# Nanobody variants against an Hpt protein

A phenylalanine on a helix, flanked by leucines, is the landmark of this site on the Hpt protein from Nitratidesulfovibrio. All structures and binding outcomes here are computed, and none has been checked by experiment.

Target sequence: MSQPPLPPVFDIDGVLHRLQGDREFLTLLLDTFLPDFADRLTKMQVALGEGRLADLARLAHSLKGASATIGASRLHQRAAALDQACRDEDMATARLEWLGLLEDADLTREQIGAWLTANRT

Starting nanobody: EVQLVESGGGLVQPGGSLTLSCAASGFIFSDVVMAWYRQAPGKKRELVAIIIPDGSTRYMKSVKGRFTISRDNAKNSVYLQMNSLRAEDTAVYYCAAANLGSMEKYWGQGTLVTVSS

In silico complex, binder last:
């Protein structure tokens, strides 16, 4: 018995609906998110690998804010959980949350890229 | 109650400059995406620029390099510096705010900018 497909990591069409179909606004908003995204993830990975949890908390907090700005709720939740694990000095939880965050970030980036390609004029 | 009040519109010659201001109240200003739209006579309203809470900006192609959007969180204000104005920039300019949680937009009443010889 197969499971139903999981909902998308980022409900871009739901965000567009709440913006009353304003594709130009959403396009420009998503364009603010993508610059430095790969660099941000790289810095977070290095900080975790070096055990710099205070730096990782700051980076996770920044990603949490950026995710909220574009309405990427699942990525927002992942970034918030990583931020909290870092502030709790819980390395085991931080490593686990990082893996989930990285997966969701990759999927979110792919969804944004596909949406922009389909909707950019 | 959410309020957005634009000011700074007027008559200006081609090549001139104007600064539009928008004073905002009734929401947590640091949490919103601010934008300027414009509507020329007989045309539909179009997005001009956005600025997000971290200060990042994006512009429509026809105004990039001529217009600058900025925000002052301490004054709950957003600005549009318009340089090298052209006749096709003539429009009513509207300030808009998008609440990040609801992604609902709020609108000001508009300020008229006329660019003519």
């Amino acid at each position: 018995m197969s499971q139903p497909p999981l909902p998308p990591v980022f409900d871009i069409d739901g965000v567009l609906h709440r913006l009353q179909g304003d594709r130009e606004f959403l396009t420009l908003l998503l364009d603010t998110f993508l610059p430095d995204f790969a660099d941000r993830l790289t810095k977070m990975q290095v900080a975790l690998g070096e055990g710099r949890l205070a730096d990782l908390a700051r980076l996770a907090h920044s990603l949490k804010g950026a995710s909220a700005t574009i309405g990427a709720s699942r990525l927002h939740q992942r970034a918030a959980a990583l931020d909290q694990a870092c502030r709790d000095e819980d390395m085991a939880t931080a490593r686990l949350e990082w893996l989930g965050l990285l997966e969701d970030a990759d999927l979110t980036r792919e969804q944004i890229g596909a949406w922009l390609t389909a909707n950019r004029t | 109650e959410v309020q957005l009040v634009e000011s700074g519109g007027g008559l200006v010659q081609p090549g001139g400059s104007l600064t539009l201001s928008c004073a905002a109240s009734g929401f947590i200003f640091s949490d919103v995406v601010m934008a300027w739209y414009r509507q020329a006579p007989g045309k539909k309203r179009e997005l001009v620029a956005i600025i997000i809470p971290d200060g990042s900006t994006r512009y429509m192609k026809s105004v990039k390099g001529r217009f600058t959007i900025s925000r002052d969180n301490a004054k709950n204000s957003v600005y549009l510096q318009m340089n090298s104005l052209r006749a096709e920039d003539t429009a009513v300019y509207y300030c808009a705010a998008a609440n990040l949680g609801s992604m609902e937009k709020y609108w000001g009443q508009g300020t008229l900018v006329t660019v003519s010889s």

Numbering is sequential along each chain, without an antibody scheme. At the start, binder V33, A35, L47, I50 and A98 surround that phenylalanine, target F25.

## 1. I28T/G101M/K105H

Binder I28 in CDR1 and G101 in CDR3 make no lasting target contact, while K105 in CDR3 hydrogen-bonds to the backbone of target L19 and forms a salt bridge with D22. With all three mutations, predicted affinity is far higher, and this candidate becomes the running best.

M101 now lies against target A68, G71, S73 and H76, H105 only grazes R18 and Q20, and binder T28 stays clear. Binder L100 also gains a backbone hydrogen bond to target R18. The surface covered by methionine is a plausible source of the gain, though this candidate cannot separate the mutations.

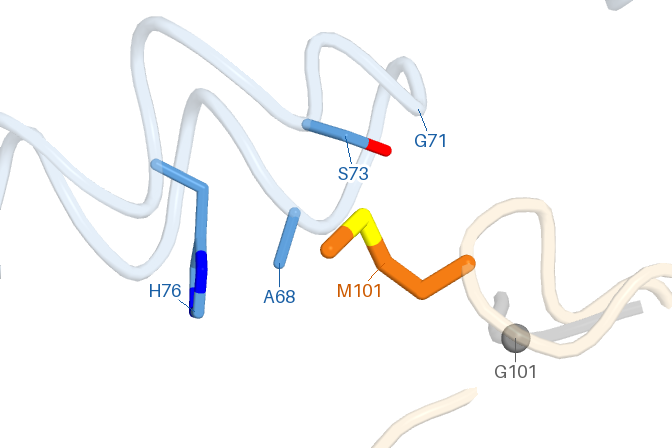
G101M with target A68, G71, S73 and H76, showing the old side chain in gray, the new one in orange and target residues in blue. In every panel, a dashed line is a polar contact in that particular model; only those that persist from model to model count as bonds in the text.

## 2. I52L

In CDR2, binder I52 rests against target T32 and T69. Leucine is predicted to destabilize the complex greatly and is dropped. No reliable binding geometry emerges. Since the two side chains are the same size, isoleucine's branching near the backbone may be what fits.

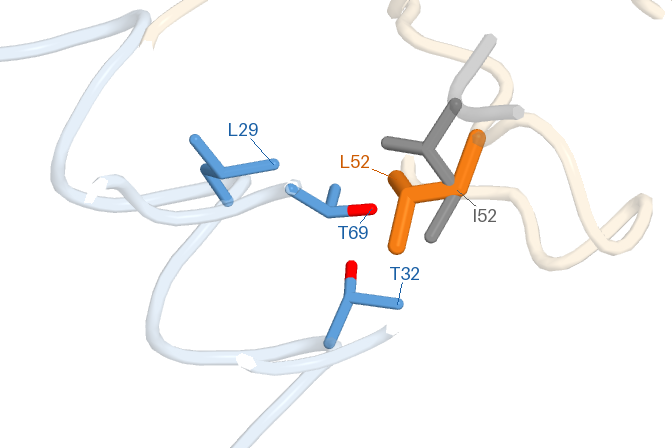
I52L with target L29, T32 and T69.

## 3. A98G

Binder A98 in CDR3 just brushes target F25. Predicted affinity is much lower with glycine, so alanine stays. The candidate cannot be placed with confidence. So light a contact hardly explains this, but glycine may loosen the base of the loop.

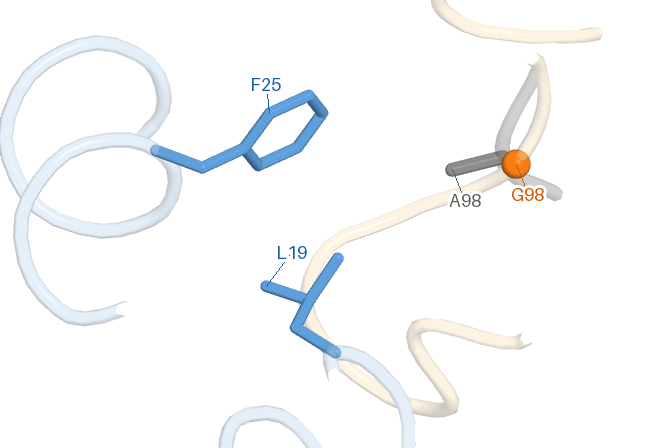
A98G, superimposed on the earlier design's pose, with target L19 and F25.

## 4. R58Y

Binder R58 in CDR2 runs along target L28 and T32 and hydrogen-bonds to the backbone of D31. Tyrosine gives far lower predicted affinity and is not kept. The ring still meets L28 and T32, but the hydrogen bond disappears, as does the contact between binder L47 and target L28. Arginine probably suits this edge by combining an aliphatic stem with a far-reaching polar tip.

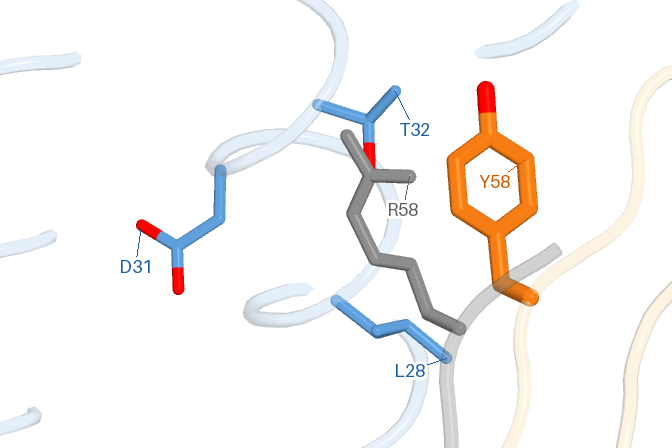
R58Y with target L28, D31 and T32.

## 5. A98W/H105I

Both binder residues touch the target lightly, A98 at F25 and H105 at R18 and Q20. The pair is predicted to destabilize the complex strongly, leaving the running best unchanged.

W98 presses on target L19 and F25, and I105 skims R18, L19 and F25. However, binder L100 loses its hydrogen bond to target R18 and its contact with L29. The added bulk may displace CDR3, although either mutation could be responsible.

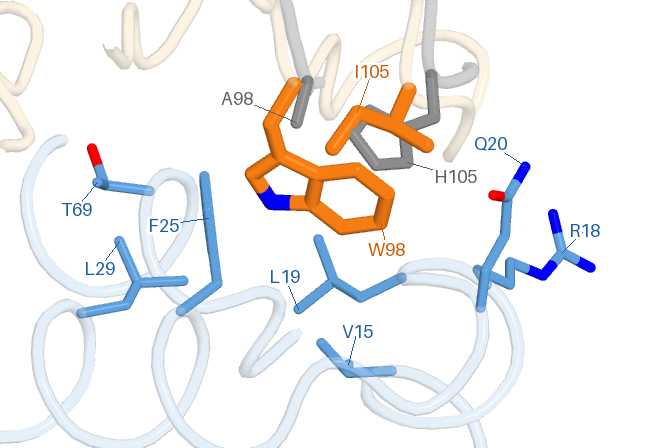
A98W/H105I with target V15, R18, L19, Q20, F25, L29 and T69.

## 6. I50Y

Binder I50 in CDR2 sits on the hydrophobic cluster of target F25, L28 and L29. With tyrosine, predicted affinity is far lower, and isoleucine is retained. The modelled complex has no dependable arrangement, perhaps because a large ring with a hydroxyl cannot fit this nonpolar space.

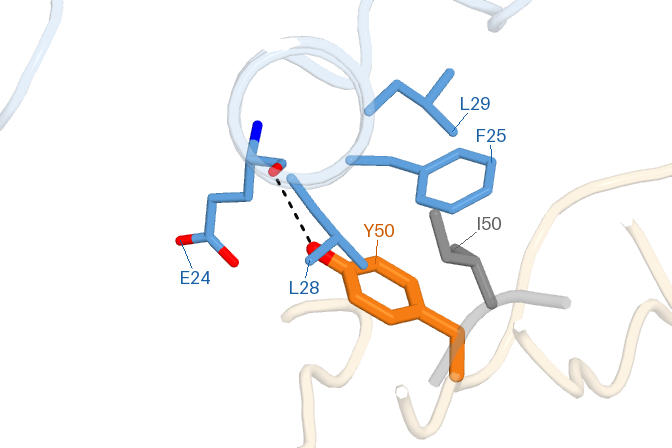
I50Y with target E24, F25, L28 and L29.

## 7. M101V/H105L

Binder M101 covers target A68, G71, S73 and H76, while H105 lies at the fringe of R18 and Q20. A large destabilization is predicted, and neither mutation is carried forward. The new contacts are uncertain. Valine may be too short to span methionine's patch, but H105L could also contribute.

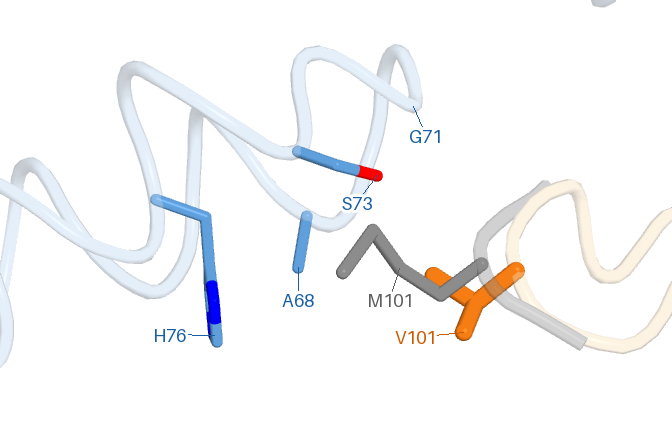
M101V with target A68, G71, S73 and H76.

## 8. Y59H/M103I

Binder Y59 in CDR2 grazes target L28, and M103 in CDR3 leans on target R18. This candidate has much lower predicted affinity and is set aside. It finds no convincing placement. A branched isoleucine might follow R18 less easily than flexible methionine does, though neither mutation is tested alone.

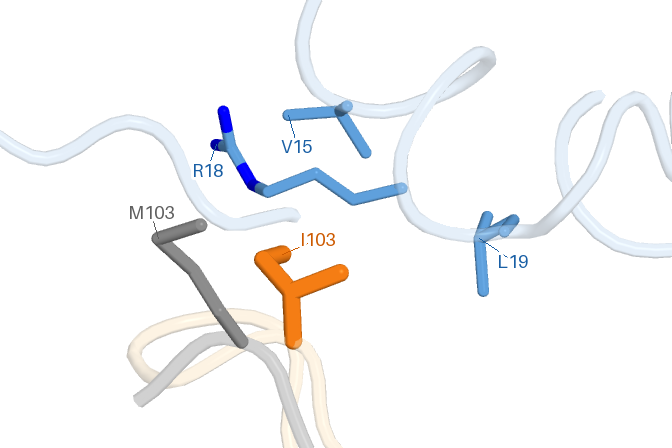
M103I with target V15, R18 and L19.

## 9. I52K

Lysine replaces the binder isoleucine that contacts target T32 and T69. It is predicted to destabilize the complex severely, so I52 remains. No trustworthy geometry results. Burying a charge could be costly, but leucine also fares badly here, which points to shape as the shared problem.

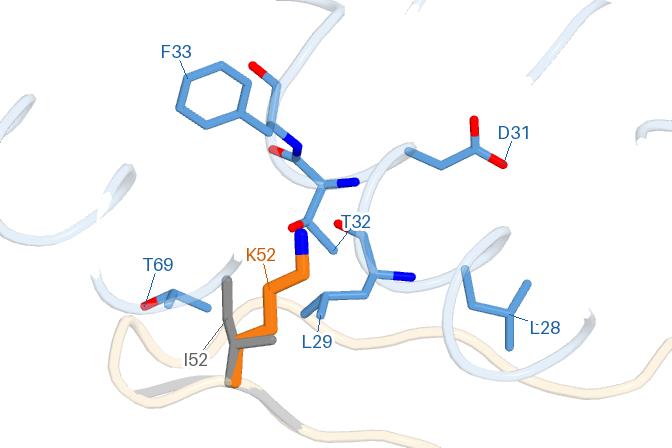
I52K, superimposed on the earlier design's pose, with target L28, L29, D31, T32, F33 and T69.

## 10. V33I

Binder V33 in CDR1 contacts target F25 and L29. Predicted affinity is higher with isoleucine, which joins the running best. I33 keeps both contacts and also reaches target T69. Its extra carbon probably fills a small gap while preserving valine's branched shape.

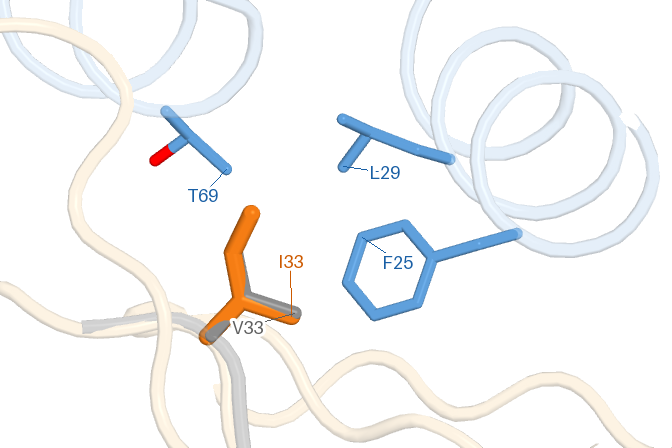
V33I with target F25, L29 and T69.

## 11. I50V/Y59I

Binder I50 meets target F25, L28 and L29, whereas Y59 scarcely reaches L28. Together the mutations give far lower predicted affinity, and both are discarded.

V50 loses target L29, and I59 has no persistent contact. Binder L47, I52 and P53 also lose their contacts with target E24, T32 and T69, respectively. A cavity at position 50 may loosen this whole face, although Y59I may share the blame.

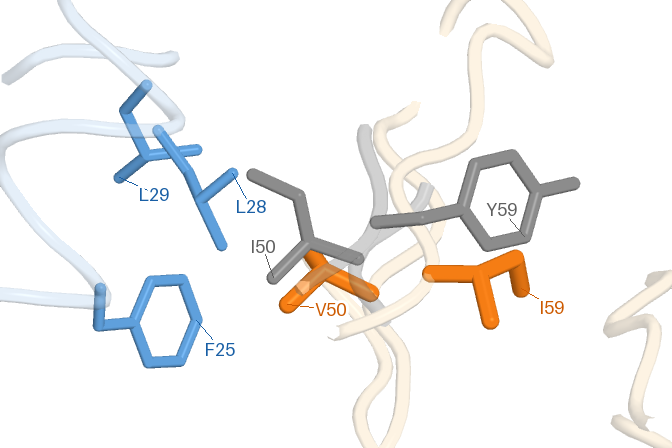
I50V/Y59I with target F25, L28 and L29.

## 12. M101G

Binder M101, lying across target A68, G71, S73 and H76, returns to the starting glycine. The reversal is predicted to destabilize the complex greatly, so methionine stays. Without it, the binding geometry is unresolved. This single mutation isolates position 101 and supports the idea that its packing contributes to the gain in candidate 1.

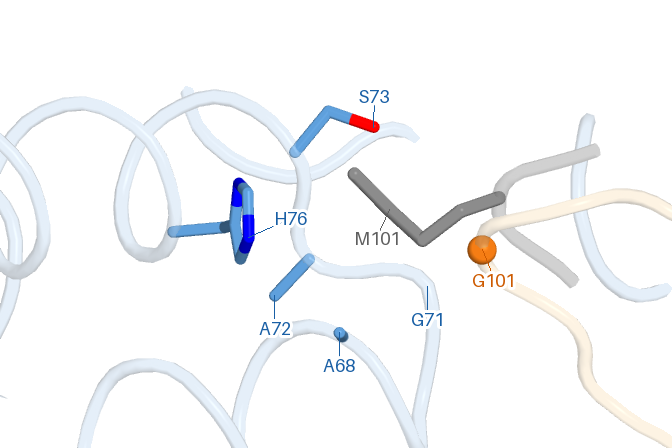
M101G with target A68, G71, A72, S73 and H76.

## 13. I50E/Y59K

Charged residues replace binder I50, which contacts target F25, L28 and L29, and Y59, which brushes L28. Predicted affinity is much lower, and the running best stands. No reliable complex is obtained. Glutamate would likely pay heavily to shed water against this hydrophobic cluster, though its effect cannot be separated from the lysine's.

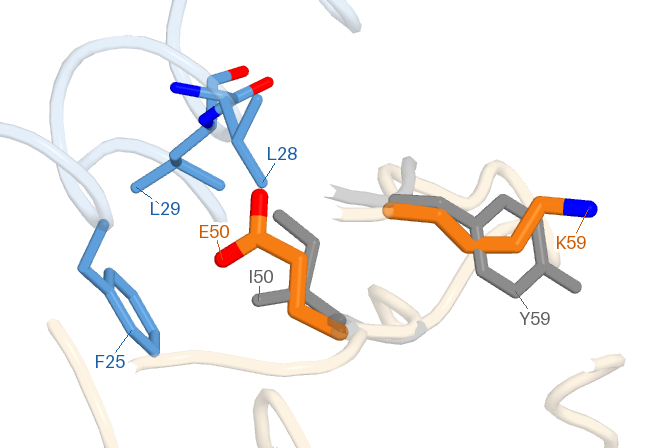
I50E/Y59K, superimposed on the earlier design's pose, with target F25, L28 and L29.

## 14. H105R

In the current running best, binder H105 rests on target L19. Arginine lowers predicted affinity and is not adopted. R105 keeps that contact and adds a hydrogen bond to the L19 backbone and a salt bridge with target D22, while binder A35 loses target F25. The exposed polar bonds may not repay the cost of desolvation and lost packing.

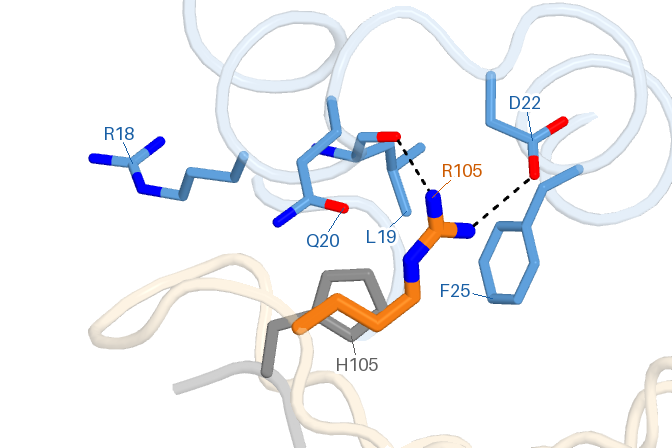
H105R with target R18, L19, Q20, D22 and F25.

## 15. Y59F

This mutation removes the hydroxyl from binder Y59, a marginal neighbor of target L28. Predicted affinity is essentially unchanged, and the running best keeps tyrosine. F59 touches L28 just as faintly, suggesting that the hydroxyl contributes little.

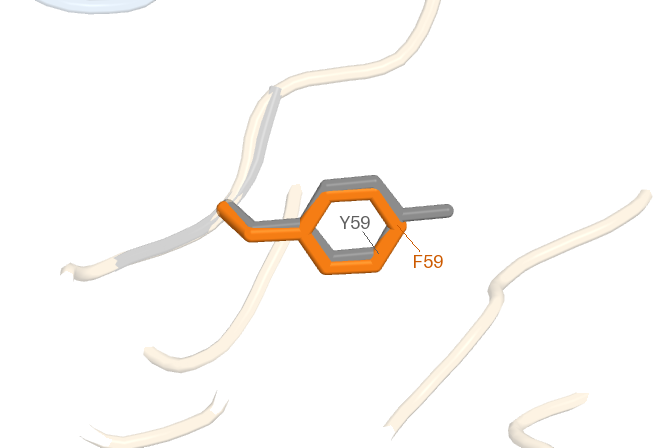
Y59F, with no target residue near enough to be drawn.

## 16. V32F/M103R

Binder V32 in CDR1 has no regular target partner, and M103 lies against target R18. The pair is predicted to stabilize the complex and enters the running best.

F32 also stays off the target, while R103 keeps the contact with R18 despite their like charges. Arginines can stack, and F32 might support the binder's loops, but the contacts do not explain the gain or assign it to either mutation.

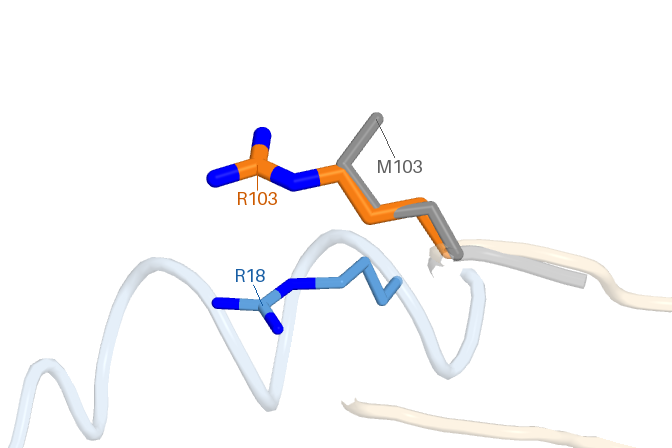
M103R with target R18.

## 17. I33T/I52N

Binder I33 contacts target F25, L29 and T69, and I52 contacts T32 and T69. With these polar replacements, predicted affinity is far lower, so both isoleucines stay. The candidate has no well-defined position on the target. Lost hydrophobic packing is a likely cause, with each mutation's share unknown.

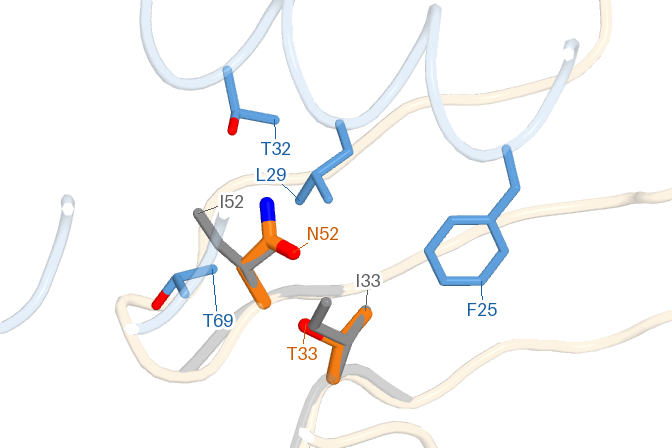
I33T/I52N, superimposed on the earlier design's pose, with target F25, L29, T32 and T69.

## What the predictions favor

The overall best is candidate 16, which carries I28T/V32F/V33I/G101M/M103R/K105H. Its predicted affinity is far higher than the start's, and its interface is modelled with confidence.

Final sequence: EVQLVESGGGLVQPGGSLTLSCAASGFTFSDFIMAWYRQAPGKKRELVAIIIPDGSTRYMKSVKGRFTISRDNAKNSVYLQMNSLRAEDTAVYYCAAANLMSREHYWGQGTLVTVSS

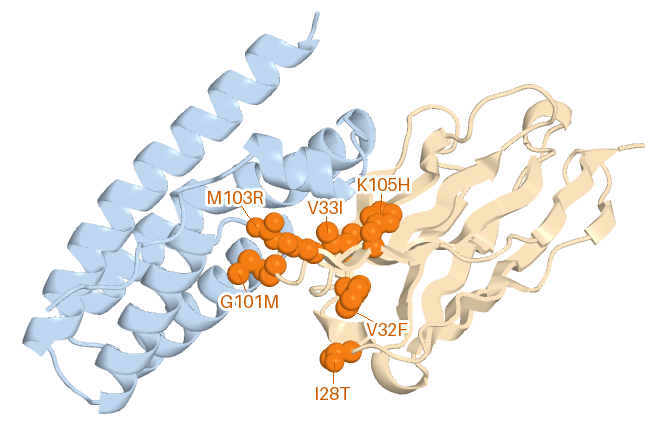
The whole final complex, with the target in pale blue, the binder in pale orange and side chains that differ from the start as orange spheres.

The predictions favor closely fitted aliphatic side chains over target F25, L28, L29, T32 and T69. Isoleucine does best among the residues tried at binder positions 33, 50 and 52, with framework Y37 and L47 alongside. In CDR3, they favor alanine at 98 and a long methionine at 101 that reaches target A68, G71, S73 and H76, while binder L100 covers target V15, L19 and I70.

At the rim, the preferred binder has arginine at 58, bonding to target D31, and histidine rather than arginine at 105. Position 59 accepts tyrosine or phenylalanine, and R103 is supported only together with F32.

The changes to avoid are glycine at 98 or 101 and polar, bulky or differently branched replacements for the three isoleucines. An added contact or salt bridge does not ensure higher predicted affinity when existing packing is lost.